Fitting a minibinder to a Sphingobium glycosyltransferase domain

The surface our binder covers combines a largely hydrophobic helix face, edged with positive charges, and a neighbouring stretch of more polar loops and helix ends. It belongs to a glycosyltransferase 28 domain protein from Sphingobium, and the binder has 64 residues and three helices. All structures and outcomes here are computed predictions, plausible but unverified by measurement.

Target sequence: MILVTVGTQLPFDRLIRAMDALAPSLGQPVFAQVGKGKFRPRNMEWQATLEASEFDRLLNRASLIVSHAGTGTILLAQNMRKPLVIMARRSSLGEHRNDHQVATAKQMAGRPGVHVAETVDDLAPAIAIASREEVEAAIPSQREQLKAAIREFVG

Starting binder: MTYKEEFEELLEKEDDPAKIVAIAFAYMKVEGIPFTEDEIYDLAFPNEDPKKLVEEYVEIFKSR

Folding the sequences together gives this model.
Amino acid sequence: MILVTVGTQLPFDRLIRAMDALAPSLGQPVFAQVGKGKFRPRNMEWQATLEASEFDRLLNRASLIVSHAGTGTILLAQNMRKPLVIMARRSSLGEHRNDHQVATAKQMAGRPGVHVAETVDDLAPAIAIASREEVEAAIPSQREQLKAAIREFVG
Amino acid sequence: MTYKEEFEELLEKEDDPAKIVAIAFAYMKVEGIPFTEDEIYDLAFPNEDPKKLVEEYVEIFKSR
């Protein structure tokens, strides 16, 4: 199954709408954590929020993750060796206060198993590529990667 | 010790991801560097909530 997550604090209806439209054609079940989004999917299962144990269960079952470009989510997917498609929230669309997620997506784009969809039209191609992957690459310590991201964020 | 020096010391020896995020935002708060709650949760792992820890670390910074 494909797990879609947008975090818990901000809507990301642009991604949720796009994944809902794609879900019938993806050839496997899709489950979405929609967070504070207002759009209610019609073609995939969804919840606004998930308890930690339920999120972990869905993450373990997932063959592929589609998410916002949150650093914590990206690092978690890499640790579990899950193929990942990310889309950054954009301040110009009112999705985030700033474009930090755009910078995060650029930094993470070269990592094994990480695929960036810059627009909604990029999602289906990125999912197709990611779905064929077996992610076996070792990554540096999640702790050290998080500290590096924090030092960059703090300045 | 400056807040920056204390931040680096705390960050260096911490291994818990939720505490690592909380140290960063507590540092920013005591320095007056602006941030939003959504930025905290972007950095946090999805099943963690560092917000309460941020306030605990703010008190640690201010107690020194």
């Amino acid at each position: 199954m494909i797990l879609v997550t947008v975090g818990t604090q901000l809507p990301f209806d642009r991604l949720i709408r796009a994944m809902d439209a794609l879900a019938p054609s993806l050839g496997q079940p899709v489950f979405a954590q929609v967070g504070k989004g207002k759009f209610r999917p019609r073609n995939m299962e969804w919840q606004a929020t998930l308890e930690a144990s339920e999120f972990d269960r869905l993450l373990n079952r997932a063959s592929l993750i589609v998410s916002h470009a949150g650093t914590g989510t990206i690092l978690l997917a890499q640790n579990m060796r899950k193929p990942l498609v990310i889309m950054a929230r954009r301040s110009s669309l009112g999705e985030h206060r700033n474009d930090h997620q755009v910078a995060t997506a650029k930094q993470m784009a070269g990592r094994p198993g990480v695929h960036v969809a810059e627009t909604v039209d990029d999602l289906a191609p990125a999912i197709a590529i990611a779905s064929r992957e077996e992610v076996e690459a070792a990554i540096p310590s999640q702790r050290e990667q998080l500290k590096a991201a924090i030092r960059e964020f703090v300045g | 010790m400056t807040y920056k020096e204390e931040f680096e010391e705390l960050l260096e020896k911490e291994d818990d991801p939720a505490k690592i995020v909380a140290i960063a935002f507590a540092y920013m708060k005591v320095e007056g560097i602006p941030f939003t709650e959504d930025e905290i949760y972007d950095l946090a792992f999805p099943n963690e909530d560092p917000k309460k820890l941020v306030e605990e670390y703010v008190e640690i910074f201010k107690s020194r």

The binder's first two helices lie against the target's C-terminal helix, around Ile150, Phe153 and Val154. Its third helix and the following loop reach target Gln9, Thr71, His96 and Phe55. Every substitution is in the binder, and each round starts from, and is judged against, the best design so far.

Problem 1. Binder Lys4 grazes target Gly155. In your view, does methionine in place of Lys4 make the binder stick better?

Solution. No, predicted binding is worse. The variant has no reliable placement on the target, and so faint an original contact does not explain the loss.

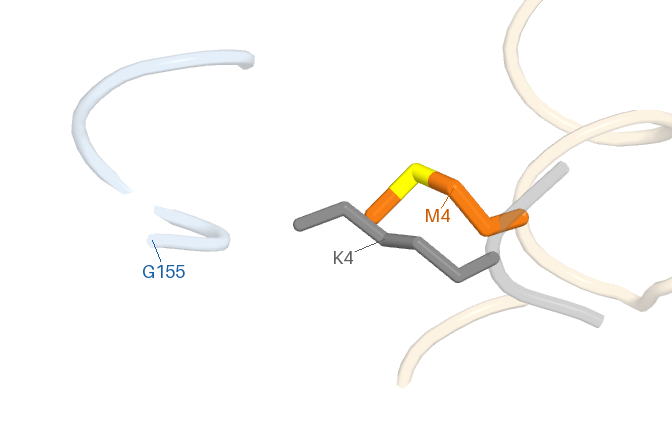
Methionine in place of Lys4 near target Gly155, with the old side chain gray, the new one orange and target residues blue. These views use one predicted model apiece and draw its polar contacts as dashes; the text goes by what most predictions agree on, which may be fewer bonds.

Problem 2. Binder Pro17 brushes target Leu146, and Tyr41 rests on target Gln9. Evaluate valine in place of Pro17 with leucine in place of Tyr41: better, worse or equivalent?

Solution. A worse binder is predicted, with an uncertain bound position. Losing either proline's rigidity or tyrosine's broad ring could be responsible.

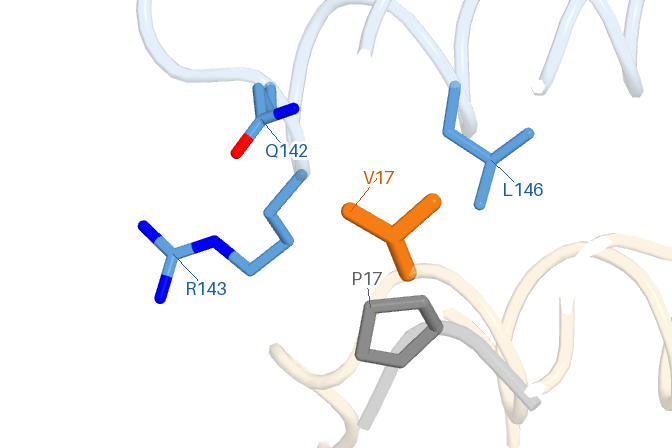
Valine in place of Pro17, overlaid on the earlier pose, near target Gln142, Arg143 and Leu146.

Problem 3. Binder Phe25 lies against target Phe153. Can we order serine in place of Phe25 without losing binding?

Solution. No, predicted binding drops sharply, and no convincing complex emerges. Small, polar serine probably cannot replace the contact between two aromatic rings.

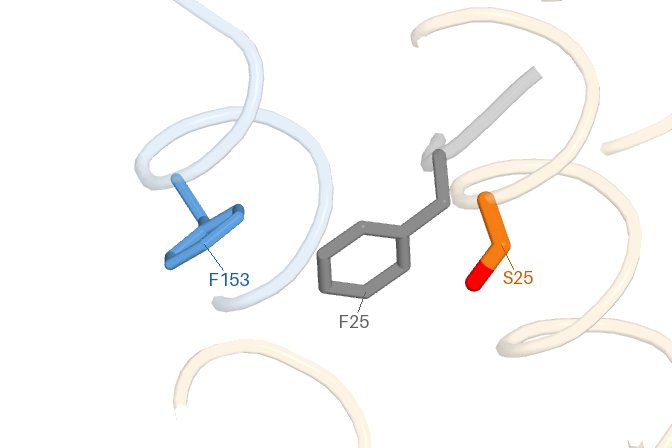
Serine in place of Phe25, beside target Phe153.

Problem 4. Binder Ala24, in the second helix, presses on target Ile150. Does glycine in place of Ala24 strengthen binding?

Solution. Yes, predicted binding improves greatly, and we carry this forward. Gly24 only skims target Ile150 and Val154, but binder Phe7, Asp38 and Leu43 gain contacts with target Arg151, His96 and Ile150, respectively, while binder Phe45 leaves target Leu75. Glycine usually destabilizes helices, yet removing a methyl group here may let the surrounding surfaces settle closer.

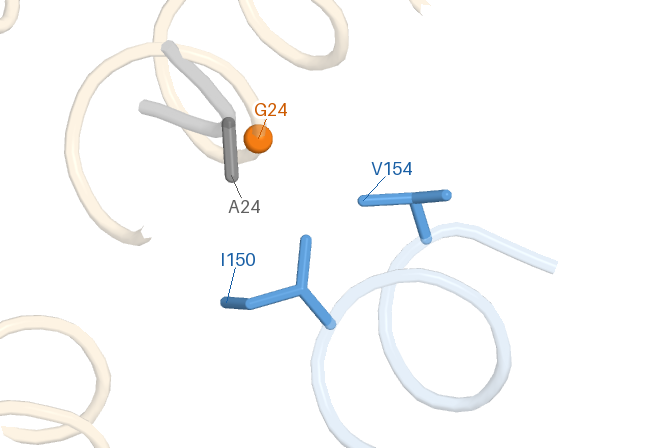
Glycine in place of Ala24, facing target Ile150 and Val154.

Problem 5. Binder Ile20 meets target Leu146 and Lys147, while Leu43 meets target Thr71, Ile150 and Phe153. How would you rate tryptophan in place of Ile20 with threonine in place of Leu43?

Solution. Far worse in the prediction, with no dependable docking. Tryptophan may crowd its site, or threonine may underfill a hydrophobic space; this round cannot separate them.

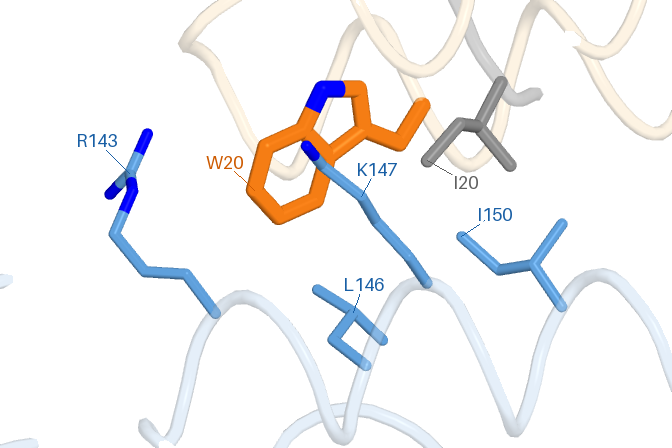
Tryptophan in place of Ile20, near target Arg143, Leu146, Lys147 and Ile150.

Problem 6. Binder Asn47, in the loop after the third helix, touches target Ala52. Is isoleucine in place of Asn47 safe to order?

Solution. No, binding is expected to fall steeply. The binder's placement becomes uncertain, leaving no contacts to explain why.

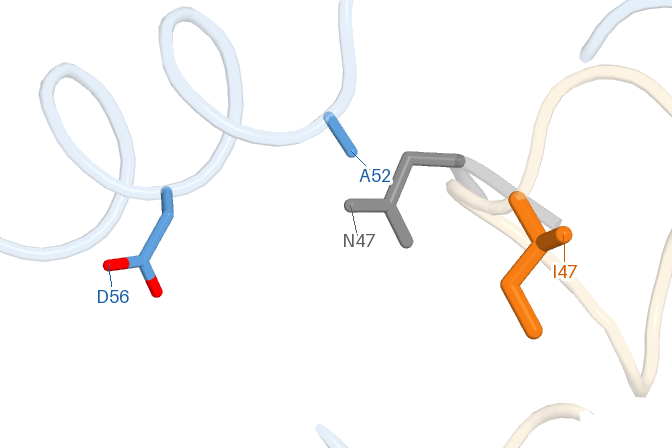
Isoleucine in place of Asn47, near target Ala52 and Asp56.

Problem 7. Binder Tyr27 covers target Val154, and Pro46 nestles against target Phe55, Thr73 and Leu76. Does phenylalanine in place of Tyr27, with tryptophan in place of Pro46, help the binder stick?

Solution. No, predicted binding is much worse, without a trustworthy bound arrangement. Exchanging compact proline for a bulky ring may disrupt the loop, though the lost tyrosine hydroxyl could also matter.

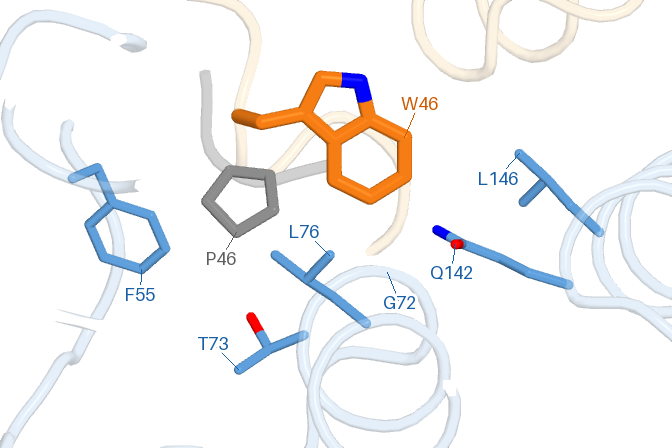
Tryptophan in place of Pro46, near target Phe55, Thr73 and Leu76.

Problem 8. Binder Tyr41, in the third helix, leans on target Gln9. Evaluate tryptophan in place of Tyr41: better, worse or equivalent?

Solution. About equivalent in predicted binding, so it is not kept. The larger ring also reaches target Leu10, and binder Asp38 and Asp42 add contacts with target Arg97 and His96, respectively. Extra contacts need not bring a benefit.

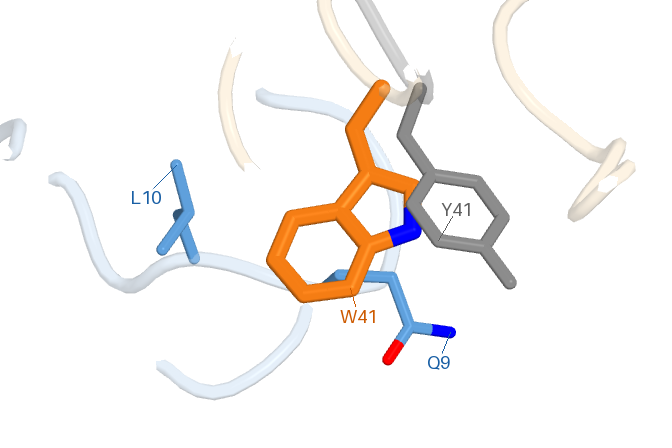
Tryptophan in place of Tyr41, beside target Gln9 and Leu10.

Problem 9. Binder Ile20, in the second helix, sits against target Leu146 and Lys147. Can we order glutamine in place of Ile20 without worry?

Solution. No, computed binding drops a long way. Glutamine touches the same two residues, so the cost is probably chemical: its amide gives up water to face leucine and the hydrocarbon stem of lysine.

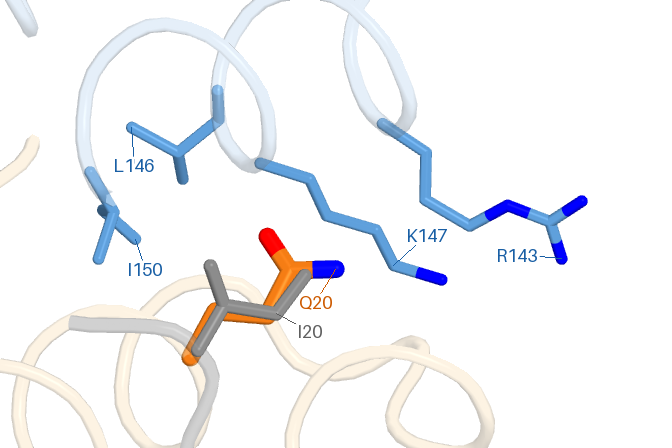
Glutamine in place of Ile20, near target Leu146 and Lys147.

Problem 10. Binder Phe7 contacts target Ile150, Arg151 and Val154, while Asp38 contacts target Leu10 and His96. Would you expect tighter binding from tyrosine in place of Phe7 with leucine in place of Asp38?

Solution. No, predicted binding weakens. Leu38 keeps the same neighbours, but Tyr7 retains only target Val154. Binder Glu8 loses its salt bridge to target Arg151, and binder Asp42 its packing against target Gln101. The added hydroxyl may displace the first helix, although removing aspartate's charge could contribute.

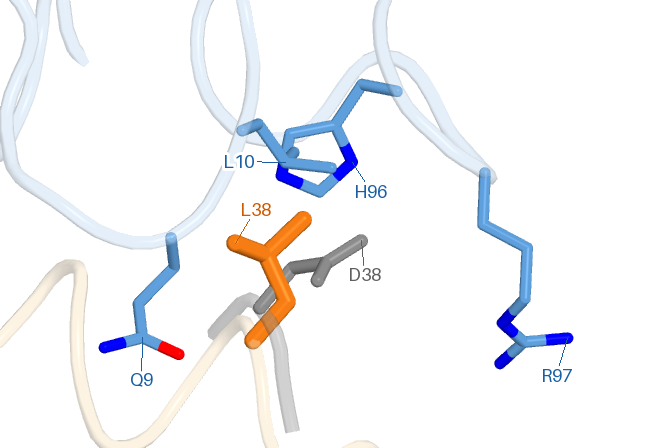
Leucine in place of Asp38, near target Leu10, His96 and Arg97.

Problem 11. Binder Asp38 adjoins target Leu10 and His96, and Tyr41 adjoins target Gln9. How do you judge leucine in place of Asp38 with methionine in place of Tyr41?

Solution. Worse, the prediction says. Those contacts survive and Leu38 adds target Gln9, so contacts alone do not explain it. Both Leu38 variants lose, hinting that negative charge near target Arg97 helps, but neither isolates that substitution.

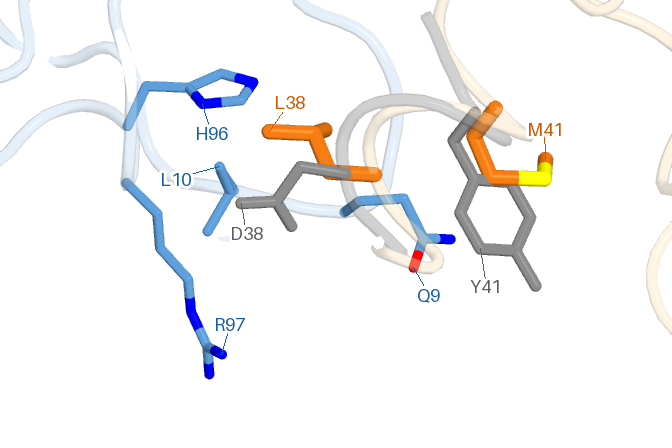
Leucine in place of Asp38 and methionine in place of Tyr41, near target Gln9, Leu10, His96 and Arg97.

Problem 12. Binder Ala44, just past the third helix, lightly touches target Gly72 and Thr73. Could we order lysine in place of Ala44 and keep binding?

Solution. No, a large drop is predicted, and the binder cannot be placed reliably. There may be too little room for a long, charged side chain.

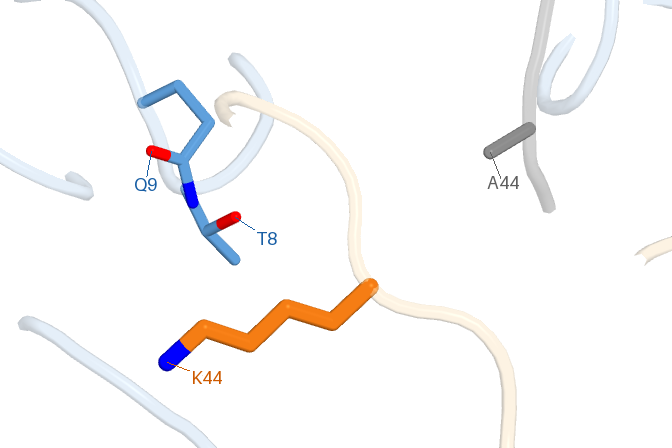
Lysine in place of Ala44, overlaid on the earlier pose, near target Thr8 and Gln9.

Problem 13. Binder Asp38 touches target Leu10 and His96, and Leu43 touches target Thr71, Ile150 and Phe153. Does asparagine in place of Asp38, with phenylalanine in place of Leu43, improve the grip?

Solution. No, modelled binding worsens. Both positions keep their partners and Phe43 adds target Ala149, while binder Leu11 loses target Ile150. Either the missing charge or the larger ring might be the cause.

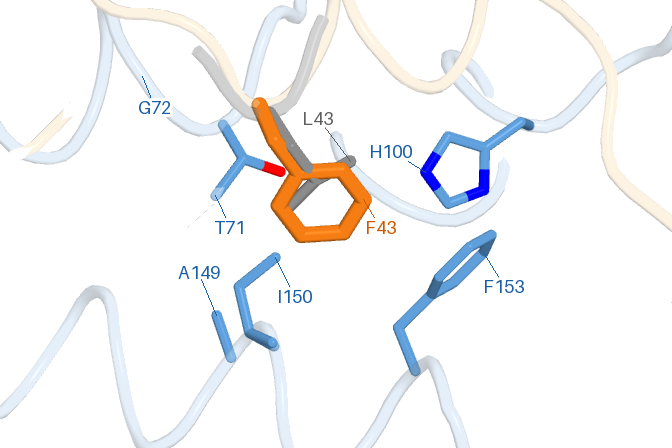
Phenylalanine in place of Leu43, among target Thr71, Ala149, Ile150 and Phe153.

Problem 14. Binder Tyr41 still rests on target Gln9, and Leu43 on target Thr71, Ile150 and Phe153. Evaluate tryptophan in place of Tyr41 with phenylalanine in place of Leu43: better, worse or equivalent?

Solution. A better binder is predicted, and both substitutions stay. Trp41 adds target Leu10. Phe43 adds target His100 and Ala149, plus a backbone hydrogen bond with target Gly72. Binder Asp38 bonds to the backbone of target Arg97, while binder Leu11 and Asn47 ease away from target Ile150 and Ala52.

Since Trp41 alone was neutral, Phe43 appears to help in its company, probably by filling the site more fully. That casts suspicion on Asn38 in the previous round.

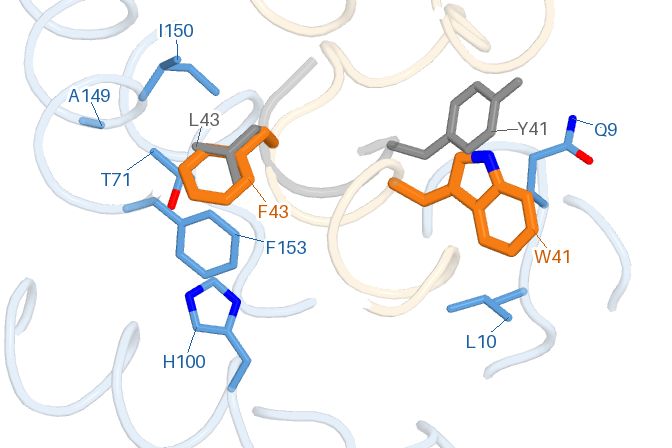
Phenylalanine in place of Leu43 and tryptophan in place of Tyr41, with target Gln9, Leu10, His100, Ala149 and Phe153.

Problem 15. Binder loop residue Ile33 grazes target Val154, and Asn47 now only skirts a target patch including Ala52 and Phe55. Do you think lysine in place of Ile33, with isoleucine in place of Asn47, makes the binder stick better?

Solution. Yes, predicted binding improves, giving a new best design so far. Lys33 hydrogen bonds to the backbone of target Val154, Ile47 settles on target Ala52 and Phe55, and binder Phe35 reaches target Phe153. Yet Ile47 alone fared very badly in round 6. Lys33 may outweigh it, or the altered third helix may now present it better to that hydrophobic patch.

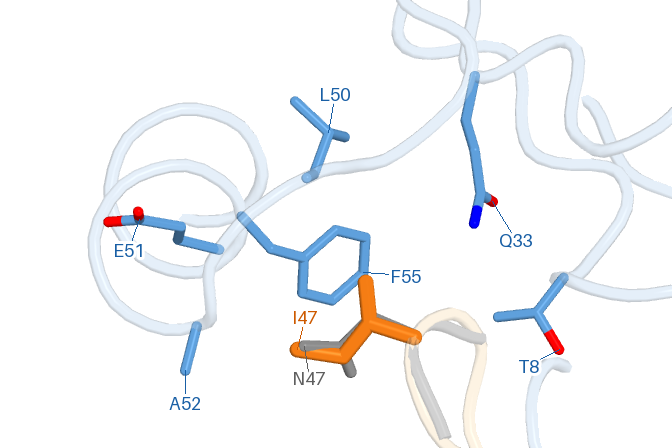
Isoleucine in place of Asn47, near target Leu50, Ala52 and Phe55.

Problem 16. Binder Thr36 touches target Arg97. Binder Asp42 hydrogen bonds to target His96, His100 and Gln101, and through its backbone to target Thr71 and Gly72. Can we safely order glutamine in place of both Thr36 and Asp42?

Solution. No, predicted binding falls heavily. Gln42 gains a bond to target Thr104 but keeps only the Thr71 bond from before, and Gln36 scarcely reaches target Arg97. Binder Phe43 also loses its bond to target Gly72. Short, charged aspartate probably suits this polar pocket better, though Gln36 may share the blame.

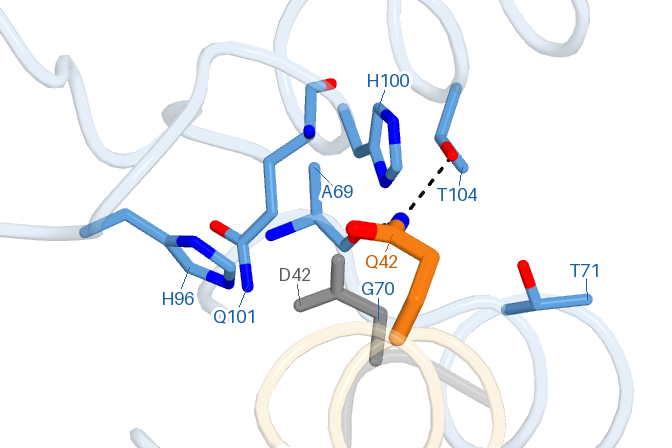
Glutamine in place of Asp42, among target Thr71, His96, His100, Gln101 and Thr104.

Problem 17. Binder Phe25 still lies against target Phe153. What is your verdict on tyrosine in place of Phe25: better, worse or equivalent?

Solution. Far worse in predicted binding. Tyr25 holds no stable target contact, binder Phe35 and Thr36 leave target Phe153 and Arg97, and binder Phe43 loses its backbone bond to target Gly72. Together with serine's result, this suggests that the position needs nonpolar bulk and tolerates a hydroxyl poorly.

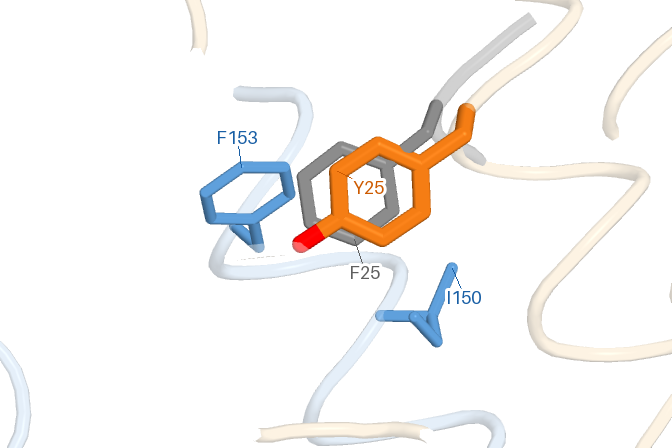
Tyrosine in place of Phe25, near target Ile150 and Phe153.

The best design overall comes from round 15 and carries Gly24, Lys33, Trp41, Phe43 and Ile47. It is predicted to bind far better than the start, with a confidently modelled interface.

Final binder: MTYKEEFEELLEKEDDPAKIVAIGFAYMKVEGKPFTEDEIWDFAFPIEDPKKLVEEYVEIFKSR

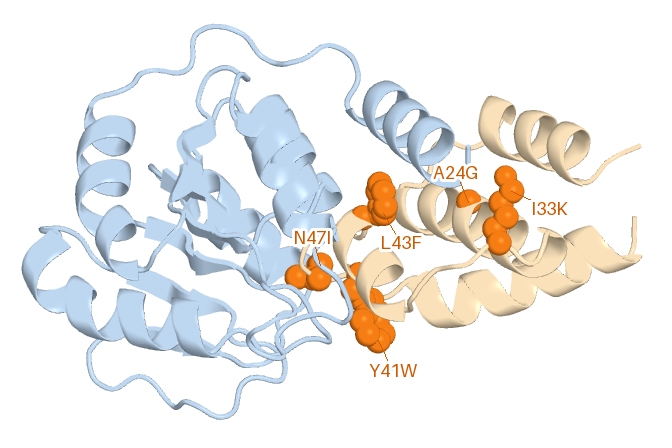
The final complex, with the target pale blue, the binder pale orange and side chains that differ from the start as orange spheres.

What, then, does this target want? Along its C-terminal helix, the predictions favor hydrophobic binder residues, notably Ile20 and Phe25, supported by Phe7 and Met28, with no side chain at position 24. At the rim, binder Glu8 and Glu12 pair with target Arg151, and binder Lys33 offers a hydrogen bond to the target's backbone.

Across the more polar region, they favor short acidic side chains at binder positions 38 and 42, beside target His96, Arg97 and His100, though neither position was changed alone. They also favor aromatic rings at binder positions 41 and 43 together, followed by compact Pro46 and, in this final setting, hydrophobic Ile47 against target Phe55.

The predictions argue against polar replacements at binder positions 20 and 25, lysine at 44 and methionine at 4, and, less certainly, against tryptophan at 20 or 46 and the loss of either aspartate.